The site on the chaperone NapD from Rhodocyclales poses a problem of mixed chemistry. It consists largely of β-strands, where nonpolar side chains that favor burial lie among polar and charged ones that need water or a hydrogen-bonding partner. A binder has to accommodate both kinds, and the candidate here is a 93-residue minibinder. All structures and outcomes below are a model's predictions, plausible but not verified by experiment.

Target sequence: MNTTASEAISISSLIVGAQPAKAAAVRASLGTLAGVEVHAVTEDGRMIVTVEAASDDATVQAFETIRRLPGVLSAAMVYHRYESDPDGEV

Starting binder sequence: GRRQVIFYAENFDGTIRAERKGDTFTFIITDKKKKTIRLVIGIKKGKIDSVSTENATITSFEKGDNFAILRVTDDKNPDRTIEFFILAYRRPQ

Predicted structure:
């Protein structure tokens, strides 16, 4: 079995919704999860979150874990667009 | 390389198409009746530099260095609100 170094890190994006009063606790809980980063928290308790994982299975498990965190009302994967750095190589 | 991730978190009956011209990203949102609005976003050095709309009015706007959250009302269909979540994200090399 060959598991080469070409394995790509999967980066997924979510909008995580929480009650506003629980947003700080949810953000703290998200911060304990490997590969999960909170980029913004809105006044109405929604969070822009990325999940970096080594596999689709790990991504799904992270999504399931996030959905079950106390205070989370919703978690939805959203459309994203990949763009390369214009400066490129060389 | 720098990666950009853009989110839509709204029920919208239609299509969304994205174009890039240099530092400018244009999202063309077309409903089933072929009416369009445009959301134009400038991103420079990994930061959201500018946000503007055509045929639409921004009714709420929150912005940080690498994200923007905005609600947009279609000028021709004011009962419709489209919510955009924009994130400029760089994948580690």
């Amino acid at each position: 079995m060959n598991t080469t170094a070409s394995e790509a890190i999967s980066i997924s994006s979510l909008i995580v919704g929480a009650q506003p009063a629980k947003a700080a606790a949810v953000r703290a809980s998200l911060g304990t999860l490997a590969g999960v980063e909170v980029h913004a928290v809105t006044e109405d308790g929604r969070m822009i979150v990325t999940v970096e994982a080594a596999s689709d299975d790990a991504t799904v498990q992270a999504f399931e874990t996030i959905r079950r965190l106390p205070g989370v009302l919703s978690a939805a994967m959203v459309y994203h667009r990949y763009e390369s750095d214009p400066d490129g190589e060389v | 390389g720098r990666r950009q991730v853009i989110f839509y978190a709204e029920n919208f009956d239609g299509t969304i198409r994205a174009e890039r011209k240099g530092d400018t990203f244009t999202f063309i949102i077309t409903d089933k009746k072929k009416k369009t609005i445009r959301l134009v976003i400038g991103i420079k050095k990994g930061k959201i530099d500018s946000v503007s709309t055509e045929n639409a009015t921004i009714t709420s706007f929150e912005k940080g260095d690498n994200f923007a959250i905005l609600r947009v009302t279609d000028d021709k269909n004011p009962d419709r609100t489209i919510e955009f979540f924009i994130l400029a994200y760089r994948r580690p090399q």

The starting design has no reliably predicted position on the target. Each round is compared with the baseline, the best design up to that point, and all mutations are in the binder.

## Round 1: L87M

L87M replaces a branched side chain on binder strand 8 with a longer, more flexible one. With no settled complex, the leucine has no assignable contacts. The variant is inferior by the score, and L87 stays. The binder's position remains uncertain, so contacts cannot explain the decline.

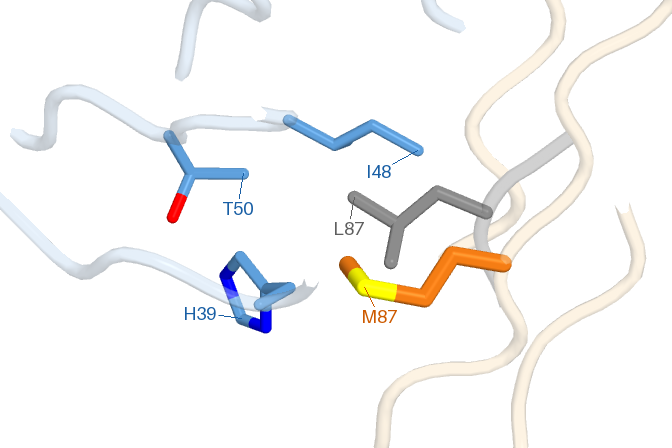
L87M is shown with target H39, I48 and T50, with the old side chain gray, the new one orange and target residues blue. Only one of the repeated predictions is pictured each time, with dashes for its possible hydrogen bonds; the discussion ignores those that don't recur across predictions.

## Round 2: I6F+F7L

I6F+F7L moves an aromatic ring one place along strand 1, where neither original residue has a defined partner. The predicted effect is large and positive, and both mutations enter the baseline.

The binder now has a well-defined position. Its F6 lies against target I11, S12, S13, V78 and R81, while L7 forms a backbone hydrogen bond with the backbone of target H80. The new ring plausibly anchors the complex by spanning two stretches of the target chain, although this round does not separate the two mutations.

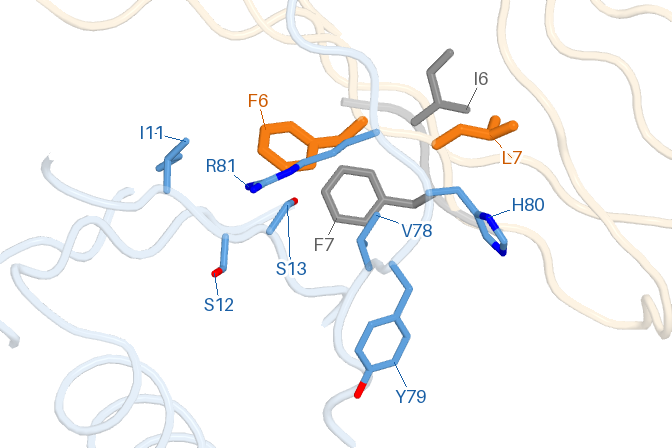
I6F+F7L is shown with target I11, S12, S13, V78, H80 and R81.

## Round 3: Y89F

Binder Y89, on strand 8, touches target I11, H39 and T50 and hydrogen-bonds to E52. Y89F removes only its hydroxyl. The result is far inferior by the score and is dropped.

The ring still meets I11 and H39 but loses T50 and the bond to E52. Elsewhere, binder F6 loses target V78, while binder Q4 and I16 gain contacts. The hydroxyl probably holds this part of the interface in place through the E52 carboxylate.

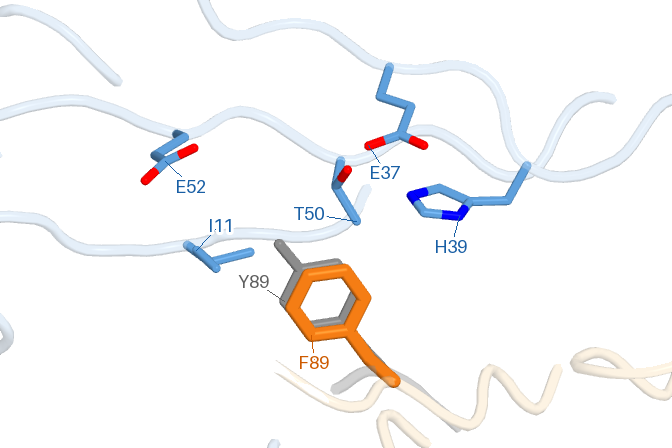
Y89F is shown with target I11, H39, T50 and E52.

## Round 4: R90A

R90A cuts back a binder loop arginine that forms a salt bridge with target E89. The predicted effect is about neutral, and the baseline keeps R90. Alanine makes no persistent contact, and binder F25 loses its packing with target S84. The bridge seems to be worth little, as is common for charge pairs between flexible loops.

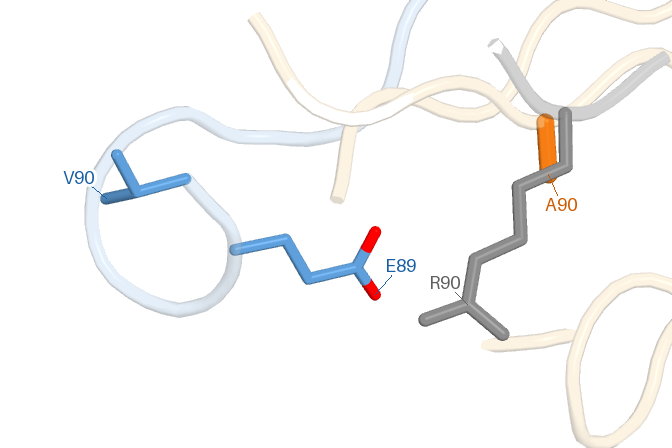
R90A is shown with target E89 and V90.

## Round 5: L87V

In the current baseline, binder L87 rests against target H39 and I48. L87V shortens it by one carbon and moves the branch next to the backbone. The predicted effect is strongly negative, so leucine stays.

Valine touches the same two residues, and binder R91 gains target I9, so the list of partners does not explain the loss. Leucine's shape may simply fill the space more closely.

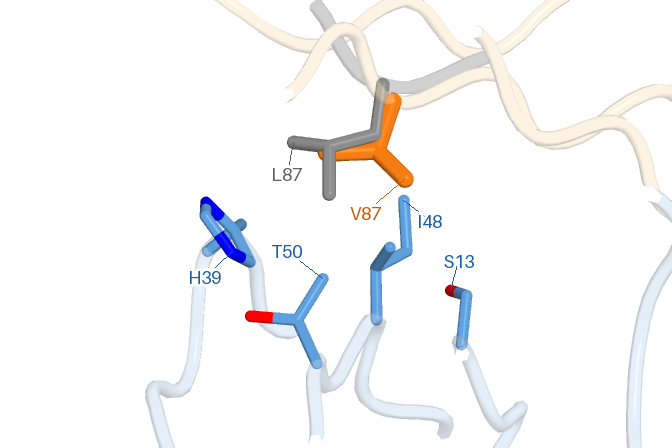
L87V is shown with target S13, H39, I48 and T50.

## Round 6: F6T

F6T puts a small polar residue in place of the strand 1 ring that contacts target I11, S12, S13, V78 and R81. By the score the variant is far inferior, and F6 is retained.

The model can no longer place the binder reliably. Threonine generally suits β-strands, so the likelier cause is the loss of the ring's broad packing surface.

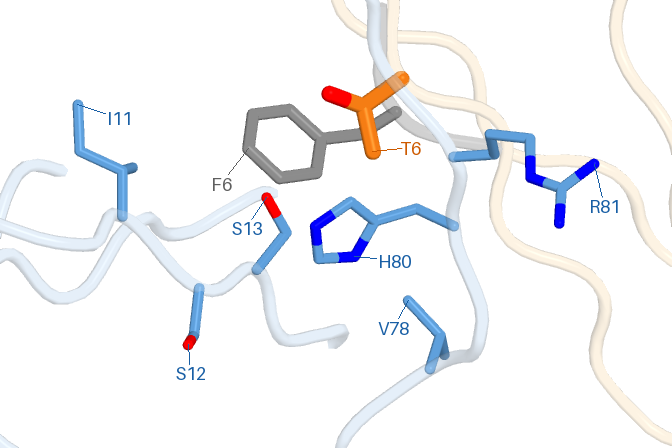
F6T is shown with target I11, S12, S13, V78 and R81.

## Round 7: Y8F+E62D+F67R+L87K

These mutations span binder strands 1, 6, 7 and 8. Y8 contacts target I15, A76 and V78, while E62 only grazes target V41 and T42. Binder F67 and L87 share target I48 and also touch A40 and H39, respectively. The predicted effect is large and negative, and none is kept.

No dependable complex remains. Placing two positive charges against the nonpolar I48 is a likely cause, but no single mutation can be blamed.

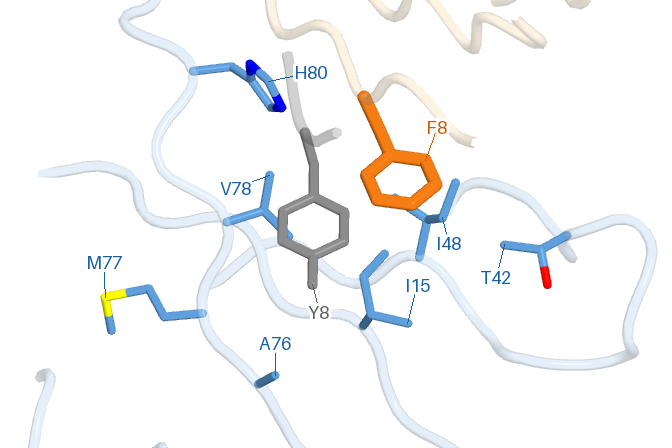
Y8F, one of this round's mutations, is shown with target residues including I15, A76, M77 and V78.

## Round 8: R3L

Binder R3, on strand 1, pairs its backbone with that of target S84. R3L makes the side chain shorter and uncharged. This design is superior by the score and becomes the baseline.

L3 keeps the pairing and adds a hydrogen bond from its backbone to S84. Binder R2 gains target P86 and binder R91 gains target I9, while binder F25 loses S84. Since the contacts at position 3 run through the backbone, leucine may help indirectly, by changing how the strand end sits.

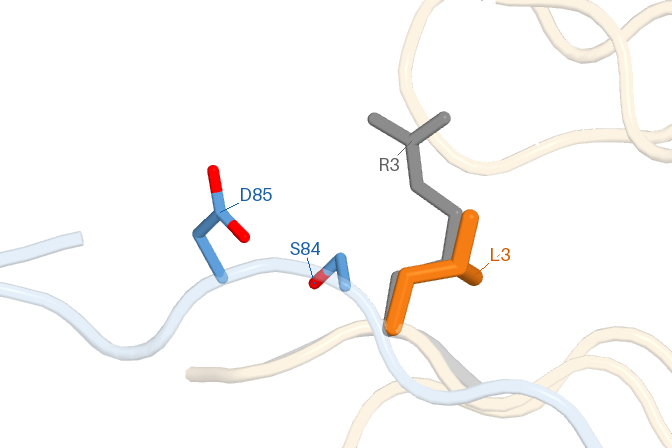
R3L is shown with target S84 and D85.

## Round 9: I16V+R91D

I16V+R91D trims a strand 2 residue that touches target H80 and reverses the charge of a loop arginine that lies against target I9 and forms a salt bridge with E52. The predicted effect is negative, and the baseline stands.

V16 keeps H80 and adds target Y79, and binder P92 reaches E52, but D91 has no lasting partner. Losing the arginine's contacts and bringing an acid near E52 is the more plausible cost, though it is not tested alone.

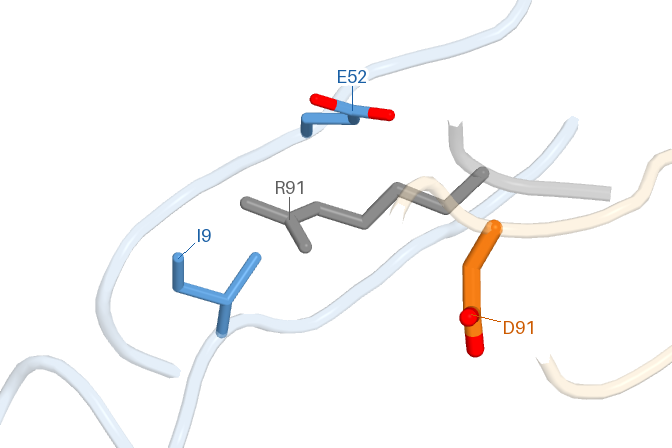
R91D is shown with target I9 and E52.

## Round 10: G1S+R2K+I41L+E62Q

Of the four binder residues changed, only R2 has steady contacts, forming a salt bridge with target E83 and touching P86. G1 precedes it at the chain's start, I41 is on strand 4 and E62 on strand 6. The combination is superior by the score, and all four mutations carry forward.

K2 keeps the bridge but not P86. S1 brushes target P86 and E89, Q62 brushes target V41 and T42, and L41 has no regular partner. Binder L3, R20 and F25 now pack around target S84, although L3 loses its extra hydrogen bond and R20 leaves target Y82. This repacking may account for the gain, which belongs to the set as a whole.

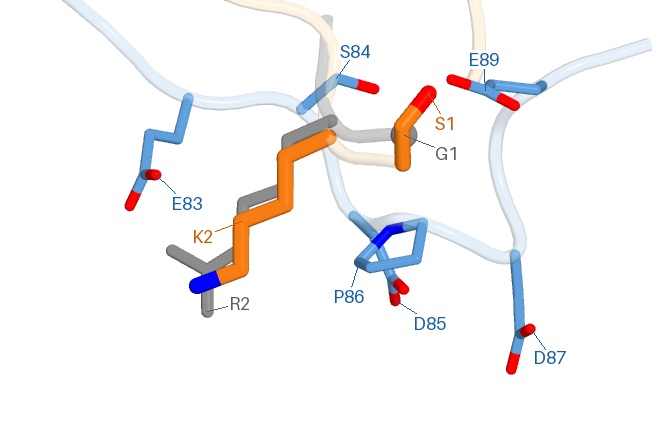
G1S+R2K is shown with target E83, S84, P86 and E89.

## Round 11: E83R

The binder's own E83, on strand 8, forms a salt bridge with target R46, and E83R reverses its charge. The predicted effect is strongly negative, so the mutation is discarded.

The binder loses its defined position. Repulsion between the two arginines, added bulk or the missing bridge could each contribute, and this round cannot tell them apart.

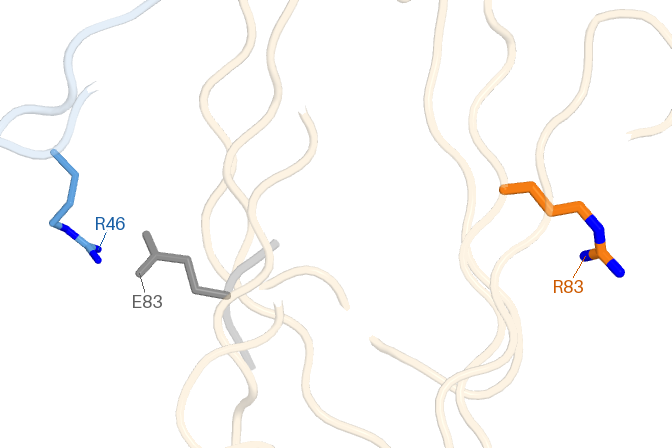
E83R is shown with target R46, with the variant laid onto the earlier design's pose.

## Round 12: L7F+I69T+Y89F+R90F

Binder L7 pairs with the backbone of target H80, and I69, on strand 7, contacts target T42 and I48. Y89 covers target I11, H39 and T50 and bonds to E52, while R90 bridges to target E89. With all four mutated, the design is far inferior by the score and is set aside.

F7 preserves the backbone bond, but T69 loses I48, F89 loses H39 and E52, and F90 finds no stable partner. Y89F is very costly alone in round 3 and may explain much of this, with lost packing at I48 possibly adding to it.

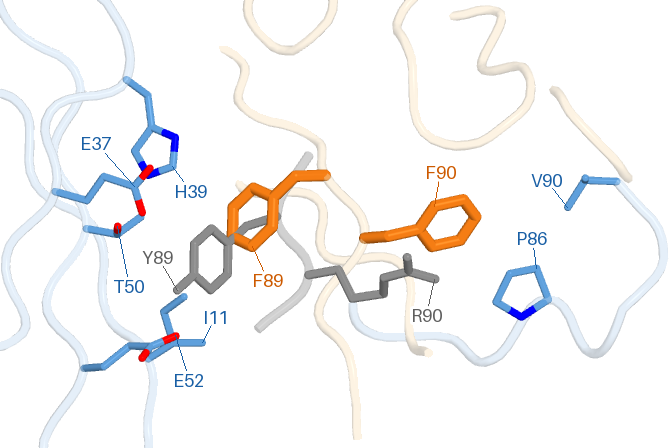
Y89F+R90F is shown with target residues including I11, H39, T50, E52 and P86.

## Round 13: E83Q

E83Q replaces the binder glutamate that pairs with target R46 by a neutral amide of similar size. The score is essentially unchanged, and E83 stays.

Glutamine makes no steady contact, but a close approach between the positive charges of binder R71 and target R46 also disappears, perhaps offsetting the loss. The bridge appears dispensable, which suggests that the damage in round 11 comes from arginine's charge or size.

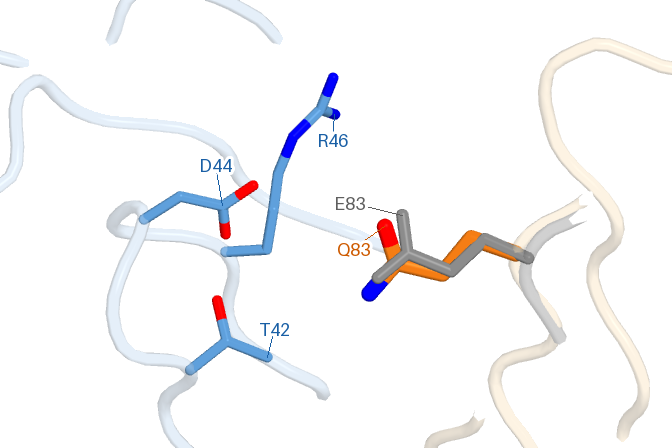
E83Q is shown with target T42, D44 and R46.

## Round 14: I69L+F85L

Binder I69 touches target T42 and I48, and F85, on strand 8, touches target I15, R46 and I48. I69L+F85L keeps both nonpolar but alters their shapes. The predicted effect is large and negative, and neither is adopted.

L69 loses I48, and L85 loses R46. Binder Q62 gains contacts with target T42 and E43, but the hydrogen bond from binder N66 to target H39 goes, as does some packing at target S84. This patch seems to need a particular shape as well as hydrophobicity, though each mutation's share is unknown.

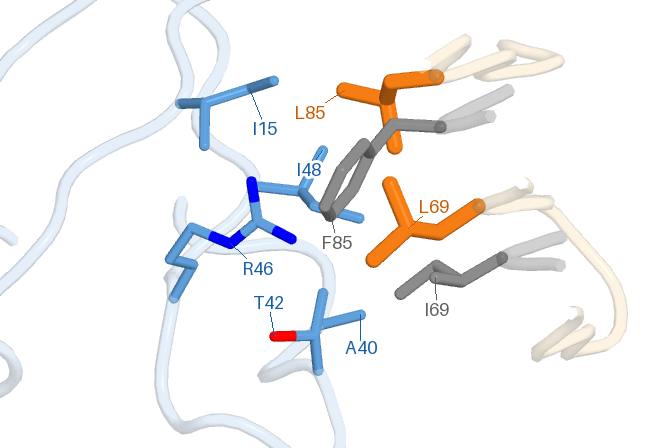
I69L+F85L is shown with target I15, A40, T42, R46 and I48.

## Round 15: F6E+A18S

F6E+A18S exchanges the ring lying against target I11, S12, S13, V78 and R81 for an acid, and adds a hydroxyl to the strand 2 alanine that touches target Y82. The pair is far inferior by the score and is rejected.

No reliable binding arrangement is predicted. As with threonine in round 6, removing the ring is probably enough, and burying a carboxylate would add a penalty. The role of A18S is unresolved.

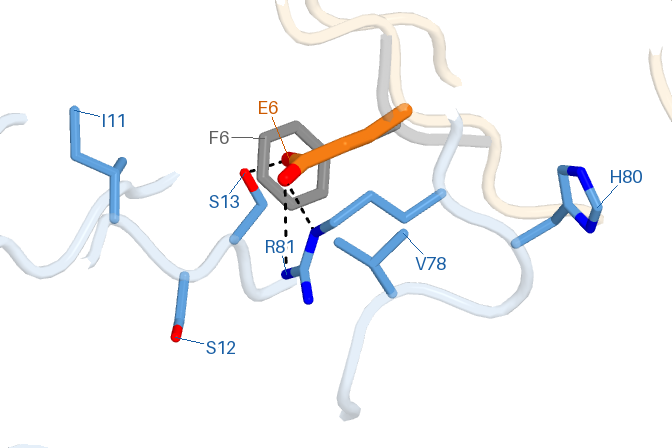
F6E is shown with target I11, S12, S13, V78 and R81.

## Round 16: L3V+Y8R

On strand 1, binder L3 packs against target S84 and pairs with its backbone, while Y8 covers target I15, A76 and V78. L3V+Y8R comes out about level by the score, leaving the baseline as it is.

V3 keeps the backbone bond but loses the packing. R8 retains all of tyrosine's partners and adds a hydrogen bond to the backbone of target M77. Its long aliphatic stem may stand in for the ring, although opposing effects of the two mutations could also cancel.

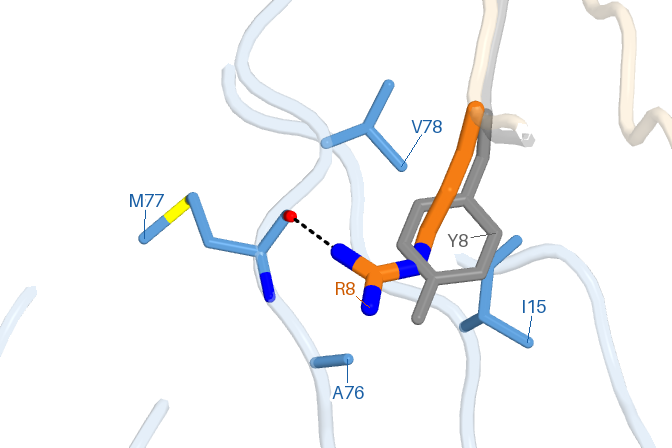
Y8R is shown with target I15, A76, M77 and V78.

## Round 17: K35D

K35D reverses a charge on binder strand 4, at a position with no persistent target contact. The predicted effect is roughly neutral, and K35 remains. Aspartate also finds no partner, as expected for a position outside the interface.

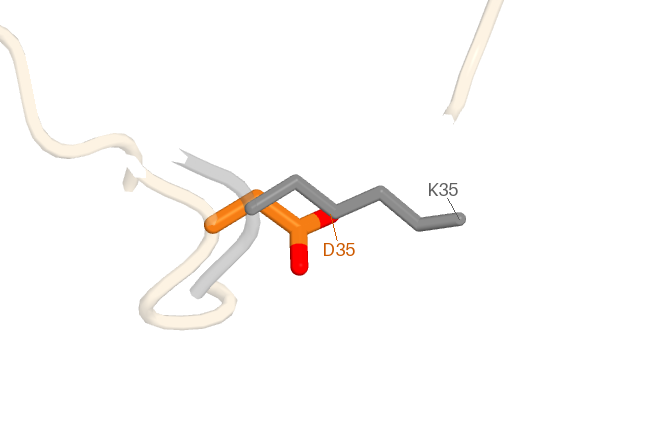
K35D is shown, with no target residue close enough to be drawn.

## The resulting design

The best design overall is the baseline from round 10, which carries G1S+R2K+R3L+I6F+F7L+I41L+E62Q. It is far superior to the start by the score, and its interface is predicted with confidence.

Final binder sequence: SKLQVFLYAENFDGTIRAERKGDTFTFIITDKKKKTIRLVLGIKKGKIDSVSTENATITSFQKGDNFAILRVTDDKNPDRTIEFFILAYRRPQ

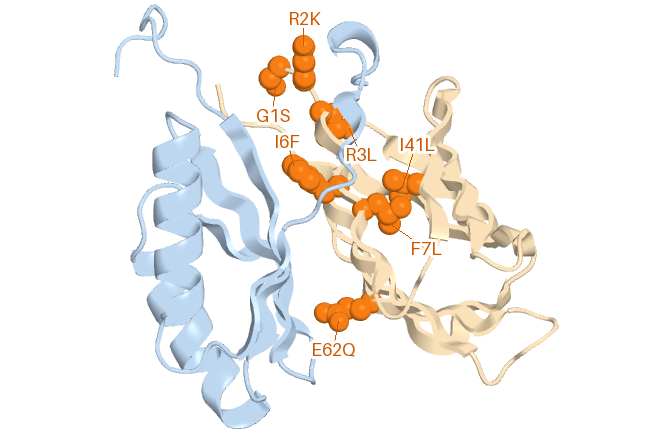
The whole final complex is shown with the target pale blue, the binder pale orange and the side chains that differ from the start as orange spheres.

## What this target wants

The predictions favor a binder strand whose backbone, at positions 3, 5 and 7, pairs with target S84, Y82 and H80. That strand should carry phenylalanine at position 6, against target I11, S12, S13, V78 and R81. They also favor closely fitted nonpolar side chains around target I48: leucine at binder 87 and, on evidence from combined mutations, isoleucine at 69 and phenylalanine at 85. Target E52 is best met by tyrosine at binder 89, probably supported by arginine at 91.

Some positions look more forgiving. Binder 35 accepts aspartate, 83 accepts glutamine and 90 accepts alanine, while 8 accepts arginine alongside L3V. The predictions argue against small or charged replacements for F6, removing the Y89 hydroxyl, shrinking or charging the cluster around target I48, and placing arginine at binder 83 opposite target R46.